User: The target is a DUF3253 domain-containing protein from Azohydromonas: MTPDPPPADDVACAIERALLDLLAARDASASVCPSEVARQLWPAAWREHLSDVRAVARVLAVQGRVTVTQRGRVLDPQAPWRGALRLALGGRDNRVA

The starting binder is this nanobody: EVQLVESGGGLVQAGGSLRLSCAASGFTVSSHRMTWYRQAPGKEREWVAAINSDGSTHYADSVKGRFTISRDNSKNTVYLQMNSLKPEDTAVYYCNVAKVVSLTRSNSYWGQGTQVTVSS

Predicted structure:
């Protein structure tokens, strides 16, 4: 079994923009799940793009631009992620509202 | 070429303190998320602490309140101040950076590690 191919650059750019726009539109403590981003871009096919959203989110988390949490715990962006996760703007004071 | 060199490990009694250093070359530490990991014998490598380019920090629950990550940009060096050390903190400690190569990929670079041994 081979892993899914990486998304095209324009798809990855659309995901980054949609994720960051969703987070910017919310309160400082707000988060989104990957499915919210995928549903905005592909309402009828969002499940097929969850891996693409997670790949972009991982790079943003490696840069410190988003924080990935699960059950209130910050996850390592360089480890495997299992199960549902939440994405928020990076840094502890990044969203000073 | 990216290089990371850890130092400052050693033997310390429980309750003691150590400061680890990670001297970096081939990139600027203040422009990247820098991370400390550790690996105890027979265990998987685990995340310990991170400092983002904007200076914000994150810690694993097991070290919160005891460890502090910091950096000195003029020396291109990252530090891990470890206080109230416990035998469970015994491990090889690694400095890490992941450099982004595309919107979906990054490359990870590691130091050789420094041994920390906490005796009871």
């Amino acid at each position: 079994m081979t892993p899914d191919p990486p998304p095209a650059d324009d798809v990855a750019c659309a995901i980054e923009r949609a994720l960051l726009d969703l987070l910017a539109a919310r309160d400082a403590s707000a988060s989104v799940c990957p499915s919210e981003v995928a549903r905005q871009l592909w309402p009828a096919a969002w499940r097929e793009h969850l891996s693409d959203v997670r790949a972009v989110a991982r790079v943003l988390a490696v840069q410190g631009r988003v924080t990935v949490t699960q059950r209130g715990r910050v996850l390592d962006p360089q480890a495997p992620w299992r199960g549902a996760l939440r994405l928020a703007l990076g840094g502890r004071d990044n969203r000073v509202a | 070429e990216v290089q990371l060199v850890e130092s400052g490990g050693g033997l310390v009694q429980a309750g003691g303190s150590l400061r680890l250093s990670c001297a970096a070359s081939g990139f600027t530490v203040s422009s990247h998320r820098m991370t400390w990991y550790r690996q105890a014998p027979g265990k998987e490598r685990e995340w310990v602490a991170a400092i983002n380019s904007d200076g914000s920090t994150h810690y694993a629950d097991s070290v919160k309140g005891r460890f502090t990550i910091s950096r000195d940009n003029s020396k291109n060096t990252v530090y891990l101040q470890m206080n109230s050390l416990k035998p469970e903190d015994t491990a090889v400690y690694y400095c890490n950076v992941a450099k982004v190569v595309s919107l979906t990929r990054s490359n990870s670079y590691w130091g050789q590690g420094t041994q920390v041994t906490v005796s009871s």

Where do they meet?

Expert: Every structure and binding outcome here comes from prediction, with no measurement behind it. Numbering runs sequentially along each chain, not by an antibody scheme.

The nanobody's CDR3 loop lies on a mostly helical, nonpolar target patch that includes Ala12, Cys13, Ala55, Val59 and Val62, and it hydrogen-bonds to target Gln78. CDR1 also reaches Val62, while CDR2 meets target loops at Gly64, Val74 and Gly91. The framework engages the target's Arg73 and Asp76.

User: Binder Ser53, in CDR2, only grazes target Gln63. What does Ser53→Tyr do?

Expert: Computed binding goes down sharply. The candidate has no reliable docked position, so its contacts are unknown. The ring may be too bulky here.

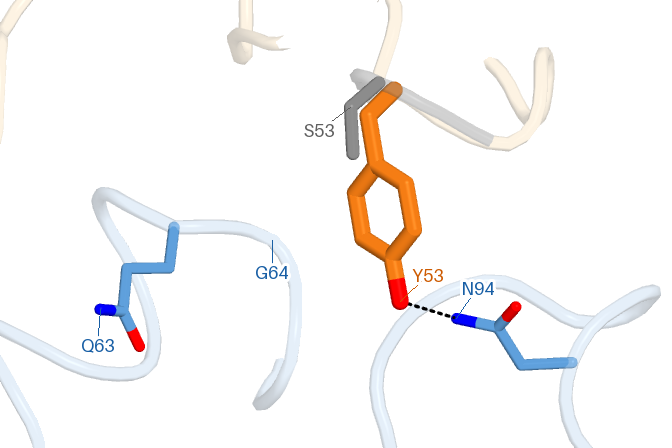
Binder Ser53→Tyr near target Gln63, Gly64 and Asn94, with the old side chain gray, the new one orange and target residues blue. The close-ups each come from a single predicted structure, whose polar contacts are dashed; the text counts only contacts that most of the models share.

User: Its neighbor Asp54 brushes target Gly91. What about Asp54→Leu?

Expert: This is expected to hurt badly, and the nanobody's placement becomes uncertain. Aspartate often stabilizes tight turns, so leucine might disturb CDR2's shape.

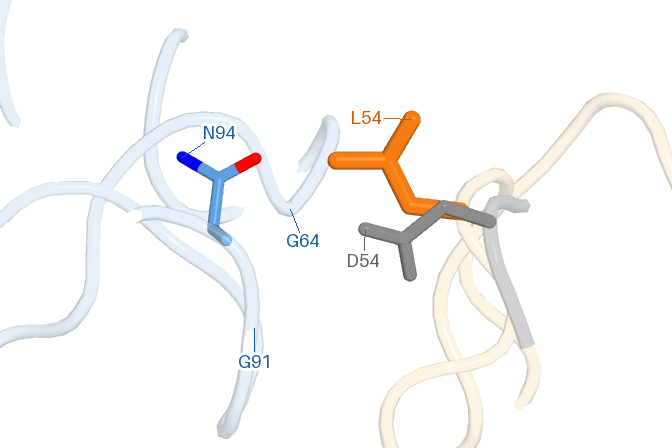
Binder Asp54→Leu, laid onto the earlier design's pose, near target Gly64, Gly91 and Asn94.

User: In CDR3, Ser108 hydrogen-bonds to target Gln78. How does Ser108→Thr fare?

Expert: Computed binding goes down. Threonine keeps a hydroxyl but only skims Gln78, perhaps because its extra methyl makes the bonding geometry harder to reach.

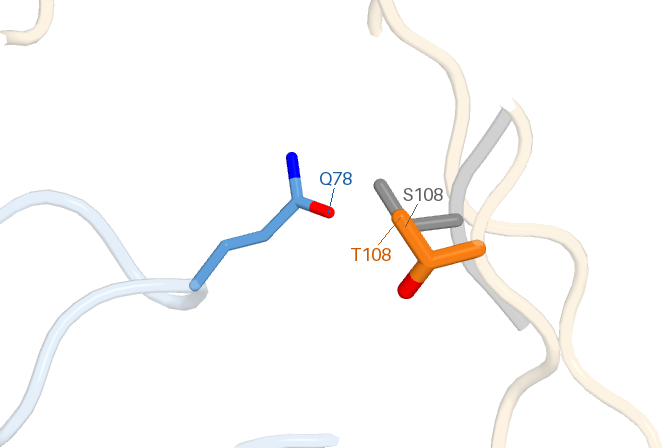
Binder Ser108→Thr beside target Gln78.

User: Val100, also in CDR3, rests against target Val59 and Gln63. What happens with Val100→Tyr?

Expert: There is a large drop in computed binding, and no convincing complex emerges. Tyrosine probably needs more room than this helix face offers.

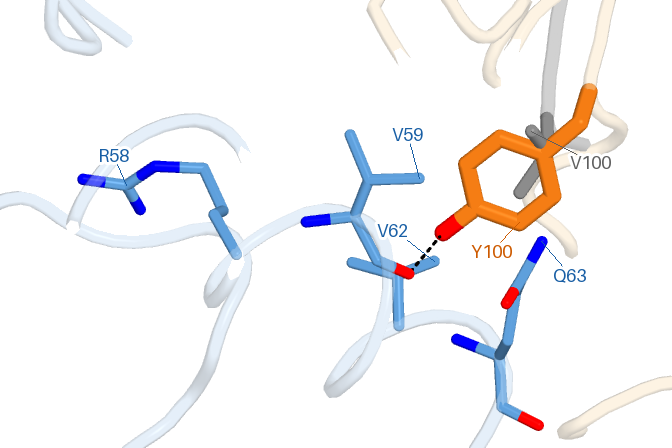
Binder Val100→Tyr near target Arg58, Val59, Val62 and Gln63.

User: And Ser108→Gly, at the binder serine that bonds to target Gln78?

Expert: It is expected to hurt. Glycine hardly reaches Gln78, and binder His58 also loses its packing against target Val74. Removing the hydroxyl and loosening the backbone could both contribute.

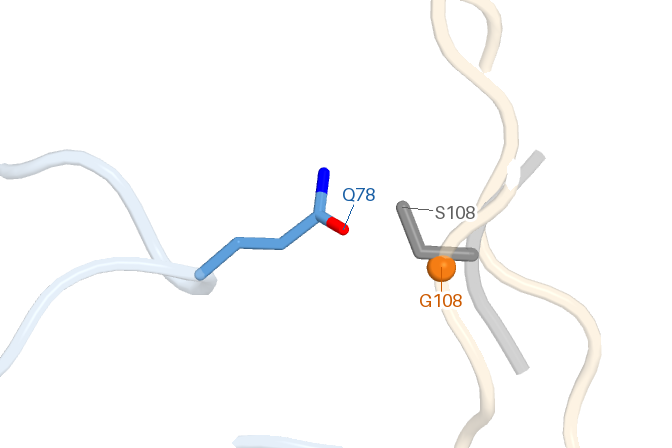
Binder Ser108→Gly beside target Gln78.

User: His58 in CDR2 lies against target Val74, and Ala98 in CDR3 against target Val62. What about His58→Ser with Ala98→Leu?

Expert: Computed binding goes down, and the nanobody shifts. Ser58 has no stable contact, while Leu98 meets target Val62 and Gln78. Binder Val100 gains packing against target Val62, binder Leu103 against target Glu16, and binder Thr104 hydrogen-bonds to target Asp9. However, binder Ser108 loses its bond to Gln78. The losses seem to outweigh the gains, though neither mutation can be blamed alone.

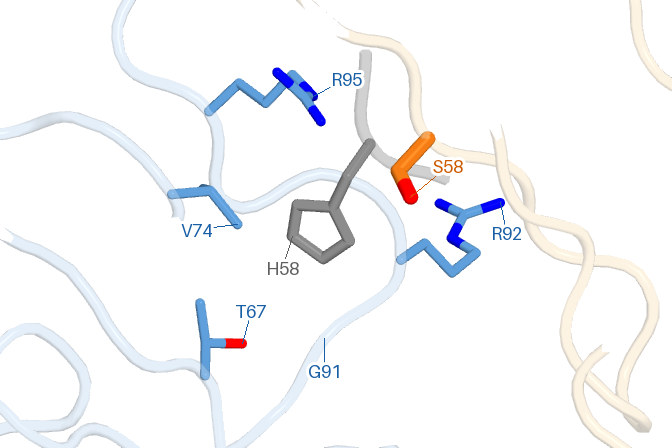
Binder His58→Ser near target Thr67, Val74, Gly91 and Arg92.

User: CDR2's Ser56 sits against target Gly91. What if Ser56→Lys accompanies Ser108→Thr, at the contact with target Gln78?

Expert: The pair is expected to hurt greatly, leaving no dependable pose. Threonine alone does less harm, which suggests that the long, charged lysine adds a penalty.

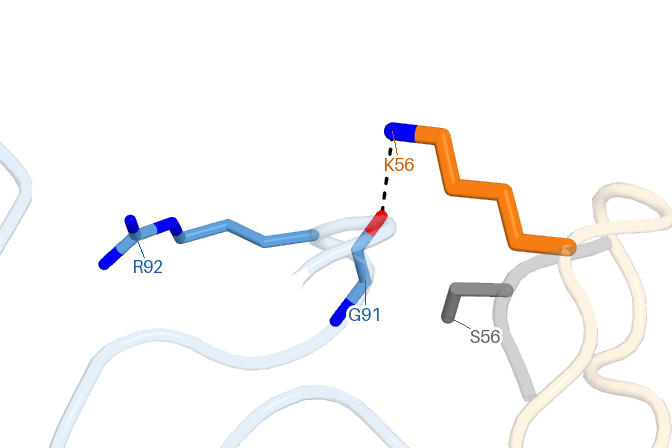
Binder Ser56→Lys near target Gly91 and Arg92.

User: In CDR3, Ala98 touches target Val62, and Thr104 touches target Pro7 and Ala55. How about Ala98→Glu with Thr104→Trp?

Expert: Computed binding goes far down, and the candidate cannot be placed reliably. A charge beside nonpolar Val62 or an oversized ring at 104 could each be responsible.

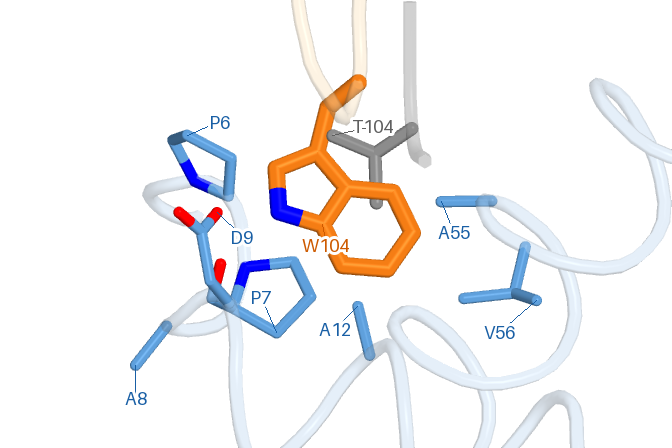
Binder Thr104→Trp, laid onto the earlier design's pose, near target Pro7, Asp9, Ala12 and Ala55.

User: Back at the binder serines facing target Gly91 and Gln78, what do Ser56→His and Ser108→Thr do together?

Expert: They are expected to hurt. His56 still lies against Gly91, and here Thr108 keeps the hydrogen bond to Gln78, so threonine does not always break it. The contacts don't explain this decline.

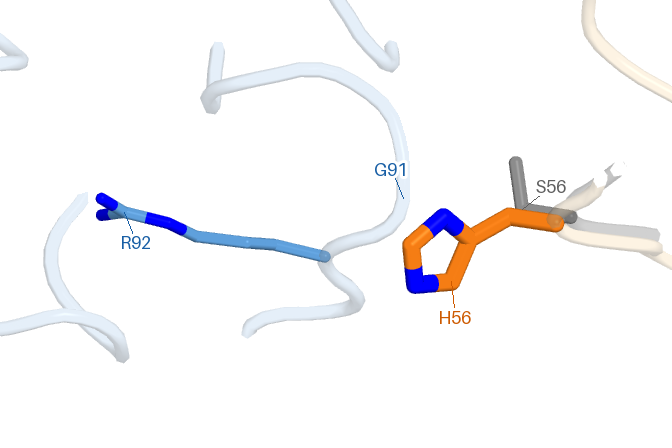
Binder Ser56→His near target Gly91 and Arg92.

User: CDR3's Ser102 grazes target Val59, while Thr104 meets target Pro7 and Ala55. What about Ser102→Phe plus Thr104→Phe?

Expert: Computed binding falls steeply, with no trustworthy docking. Two large rings may crowd the loop against the target, but their effects can't be separated.

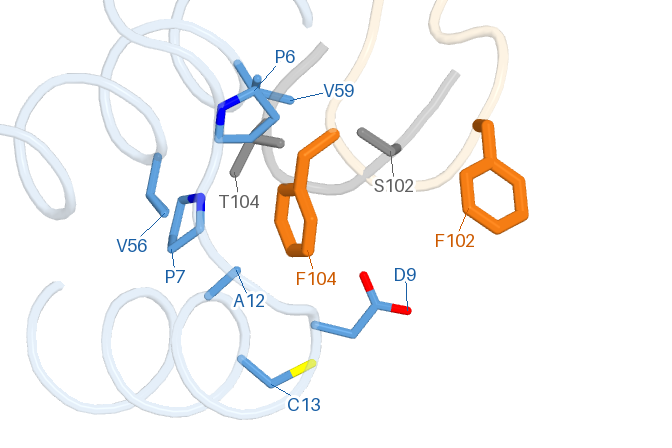
Binder Ser102→Phe and Thr104→Phe near target Pro7, Ala12, Cys13 and Val59.

User: What does Ala98→Met do alone, where the binder touches target Val62?

Expert: It is expected to hurt severely, and the pose becomes uncertain. Methionine is nonpolar too, so size is the likely problem. The starting nanobody remains the best design so far.

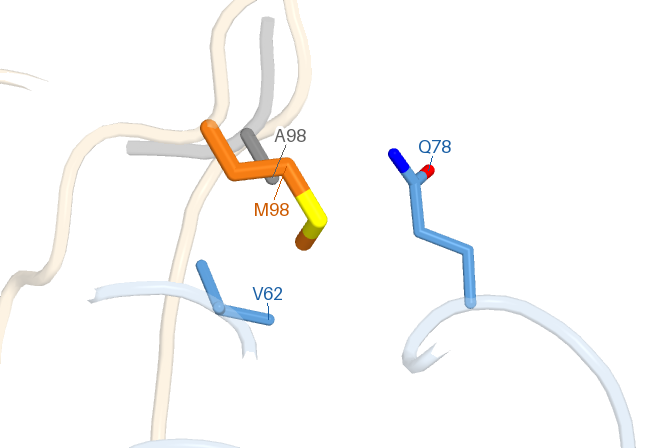
Binder Ala98→Met near target Val62 and Gln78.

User: CDR3's Arg105 and Ser106 lightly touch target Val59 and Val62, respectively. How do Arg105→Met and Ser106→Leu fare?

Expert: Computed binding goes up, making this the best design so far, and both mutations carry forward. Met105 still only grazes Val59, but Leu106 settles against Val59 and Val62, and binder Ala98 gains contact with target Gln78. Covering the valines with a nonpolar side chain is a plausible reason, although replacing arginine may also matter.

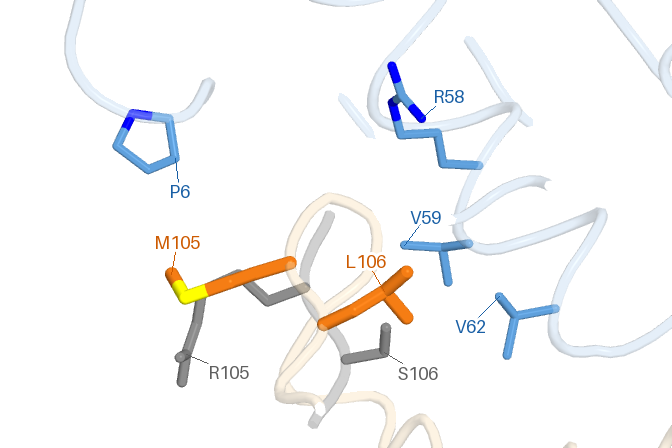
Binder Arg105→Met and Ser106→Leu near target Pro6, Arg58, Val59 and Val62.

User: On that design, what about His58→Leu, where CDR2 meets target Val74?

Expert: It is expected to help, and it joins the best design so far. Leu58 keeps Val74 and reaches target Gly91, Arg92 and Asp93. Binder Trp47 now also presses on Val74, and binder Arg33 hydrogen-bonds to the backbone of target Ala61. Leucine probably suits the nonpolar valine better than the more polar histidine does.

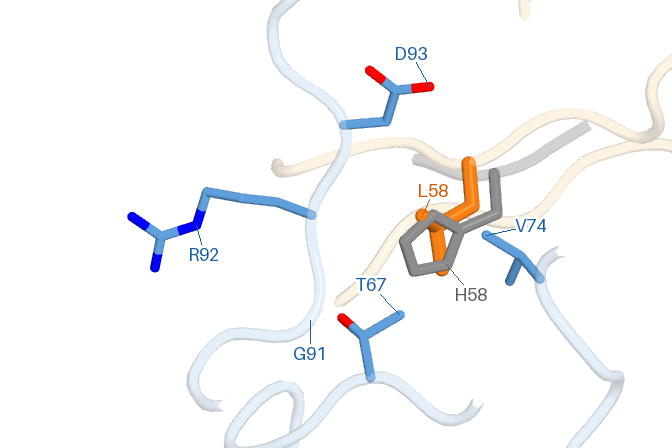
Binder His58→Leu near target Val74, Gly91, Arg92 and Asp93.

User: Binder Val100 contacts target Val59 and Gln63, and binder Leu106 covers target Val59 and Val62. What comes of Val100→Pro with Leu106→Phe?

Expert: Computed binding goes up, so both enter the best design so far. Pro100 keeps valine's partners, while Phe106 spans target Arg58, Val62 and Gln78. Binder Arg33 loses its bond to target Ala61 and a contact with target Pro77. Proline may stiffen the loop and the ring may cover more surface, but neither is tested alone.

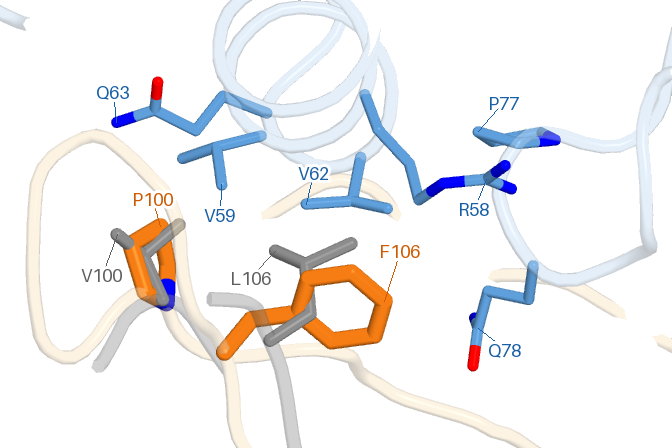
Binder Val100→Pro and Leu106→Phe near target Arg58, Val59, Val62, Gln63 and Gln78.

User: In this design, binder Leu58 only brushes target Val74 and Asp93, and CDR3's Asn96 hydrogen-bonds to target Gln78. What about Leu58→Trp with Asn96→Tyr?

Expert: They are expected to hurt substantially. Trp58 lies against target Thr67, Val74 and Asn94, and Tyr96 both bonds to and leans on Gln78. These contacts don't account for the loss, though fitting two larger rings might introduce strain.

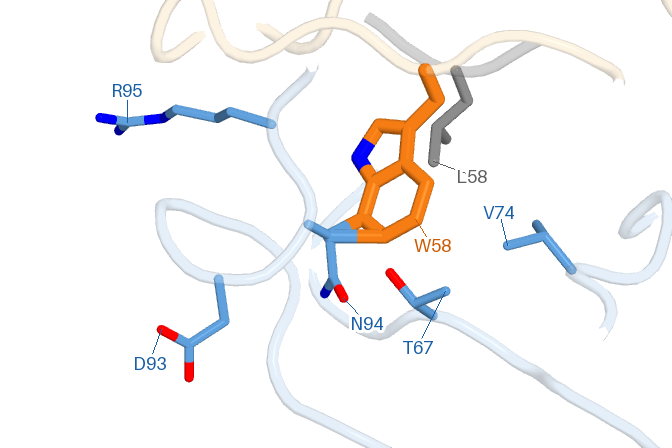
Binder Leu58→Trp near target Thr67, Val74, Asp93 and Asn94.

User: Binder Thr104 still sits on target Pro7 and Ala55, and binder Ser108 bonds to target Gln78. How do Thr104→Phe and Ser108→Arg compare?

Expert: Computed binding goes down a long way. Phe104 only skims target Ala8, Ala12, Ala55 and Val59, while Arg108 bonds to Gln78's backbone. Losing threonine's close fit, serine's particular bond, or both could explain it.

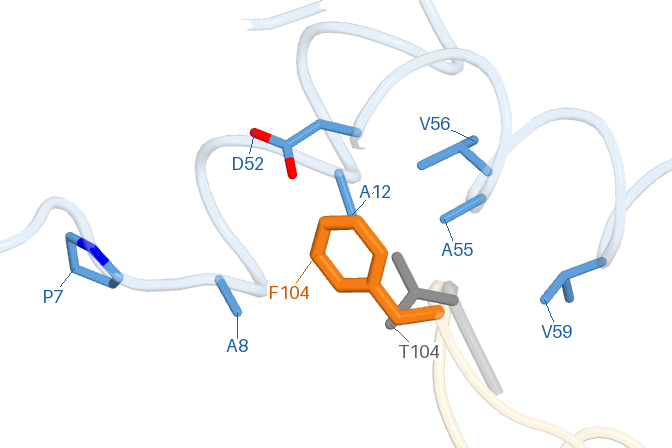
Binder Thr104→Phe near target Pro7, Ala8, Ala12, Ala55 and Val59.

User: CDR1's Arg33 rests on target Val62, and binder Leu58 grazes target Val74 and Asp93. What about Arg33→Trp with Leu58→Asn?

Expert: This candidate is expected to hurt binding heavily. Trp33 meets target Val62 and Pro77 and hydrogen-bonds to target Asp76, while Asn58 sits against Val74. The contacts give no clear cause, although placing a polar amide against valine may be costly.

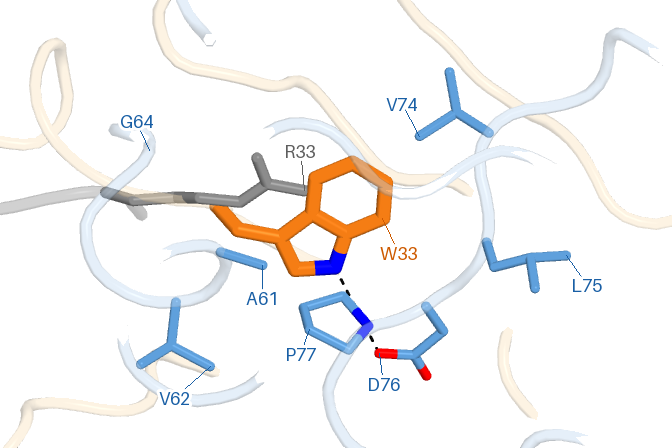
Binder Arg33→Trp near target Ala61, Val62, Asp76 and Pro77.

User: CDR2's Thr57 makes glancing contact with target Asp93. What does Thr57→Glu do?

Expert: Computed binding is essentially unchanged, and the mutation is not kept. Glu57 finds no lasting partner, which suggests that this position contributes little.

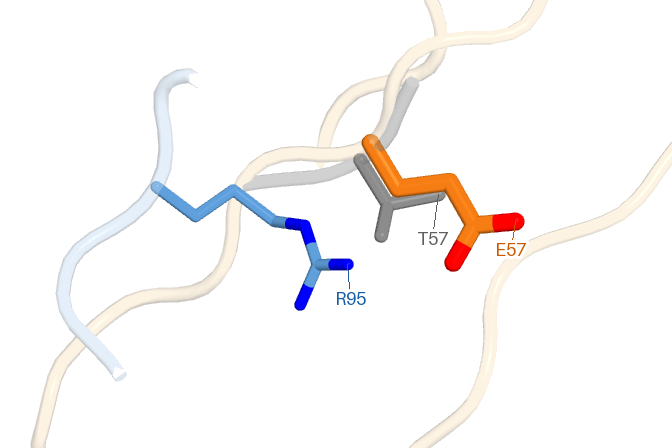
Binder Thr57→Glu near target Arg95.

User: Which design comes out best overall?

Expert: The one carrying His58→Leu, Val100→Pro, Arg105→Met and Ser106→Phe, whose computed binding is far above the starting nanobody's and whose interface is confidently predicted.

Its sequence is: EVQLVESGGGLVQAGGSLRLSCAASGFTVSSHRMTWYRQAPGKEREWVAAINSDGSTLYADSVKGRFTISRDNSKNTVYLQMNSLKPEDTAVYYCNVAKPVSLTMFNSYWGQGTQVTVSS

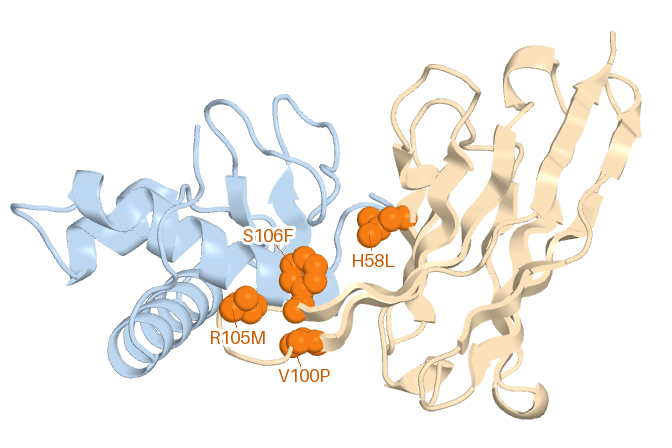
The whole final complex, with the target pale blue, the binder pale orange and side chains that differ from the start as orange spheres.

User: What does this target want from a binder?

Expert: The predictions favor a closely fitting, largely nonpolar CDR3. Binder Ala98 and Phe106, joined by CDR1's Arg33, gather around target Val62. Binder Pro100 meets target Val59 and Gln63, binder Leu103 covers target Ala12 and Cys13, and binder Thr104 fits against target Pro7 and Ala55. A large hydrophobic side chain is favored at 106, though it only appears alongside other mutations. Leucine at 58 is the one gain shown in isolation.

Polar contacts complete the modelled interface. Binder Asn96 and Ser108 hydrogen-bond to target Gln78. In the framework, Tyr37 bonds to target Asp76 and Asp61 forms a salt bridge with target Arg73, while Trp47 lies across target Val74 and Asp76.

The predictions favor keeping binder Ser53, Asp54 and Ser108, with compact residues at 98, 100 and probably 104, where the evidence comes only from paired mutations. They argue against adding bulk merely to gain contacts, since every candidate that introduces phenylalanine, tyrosine or tryptophan outside position 106 has far lower computed binding.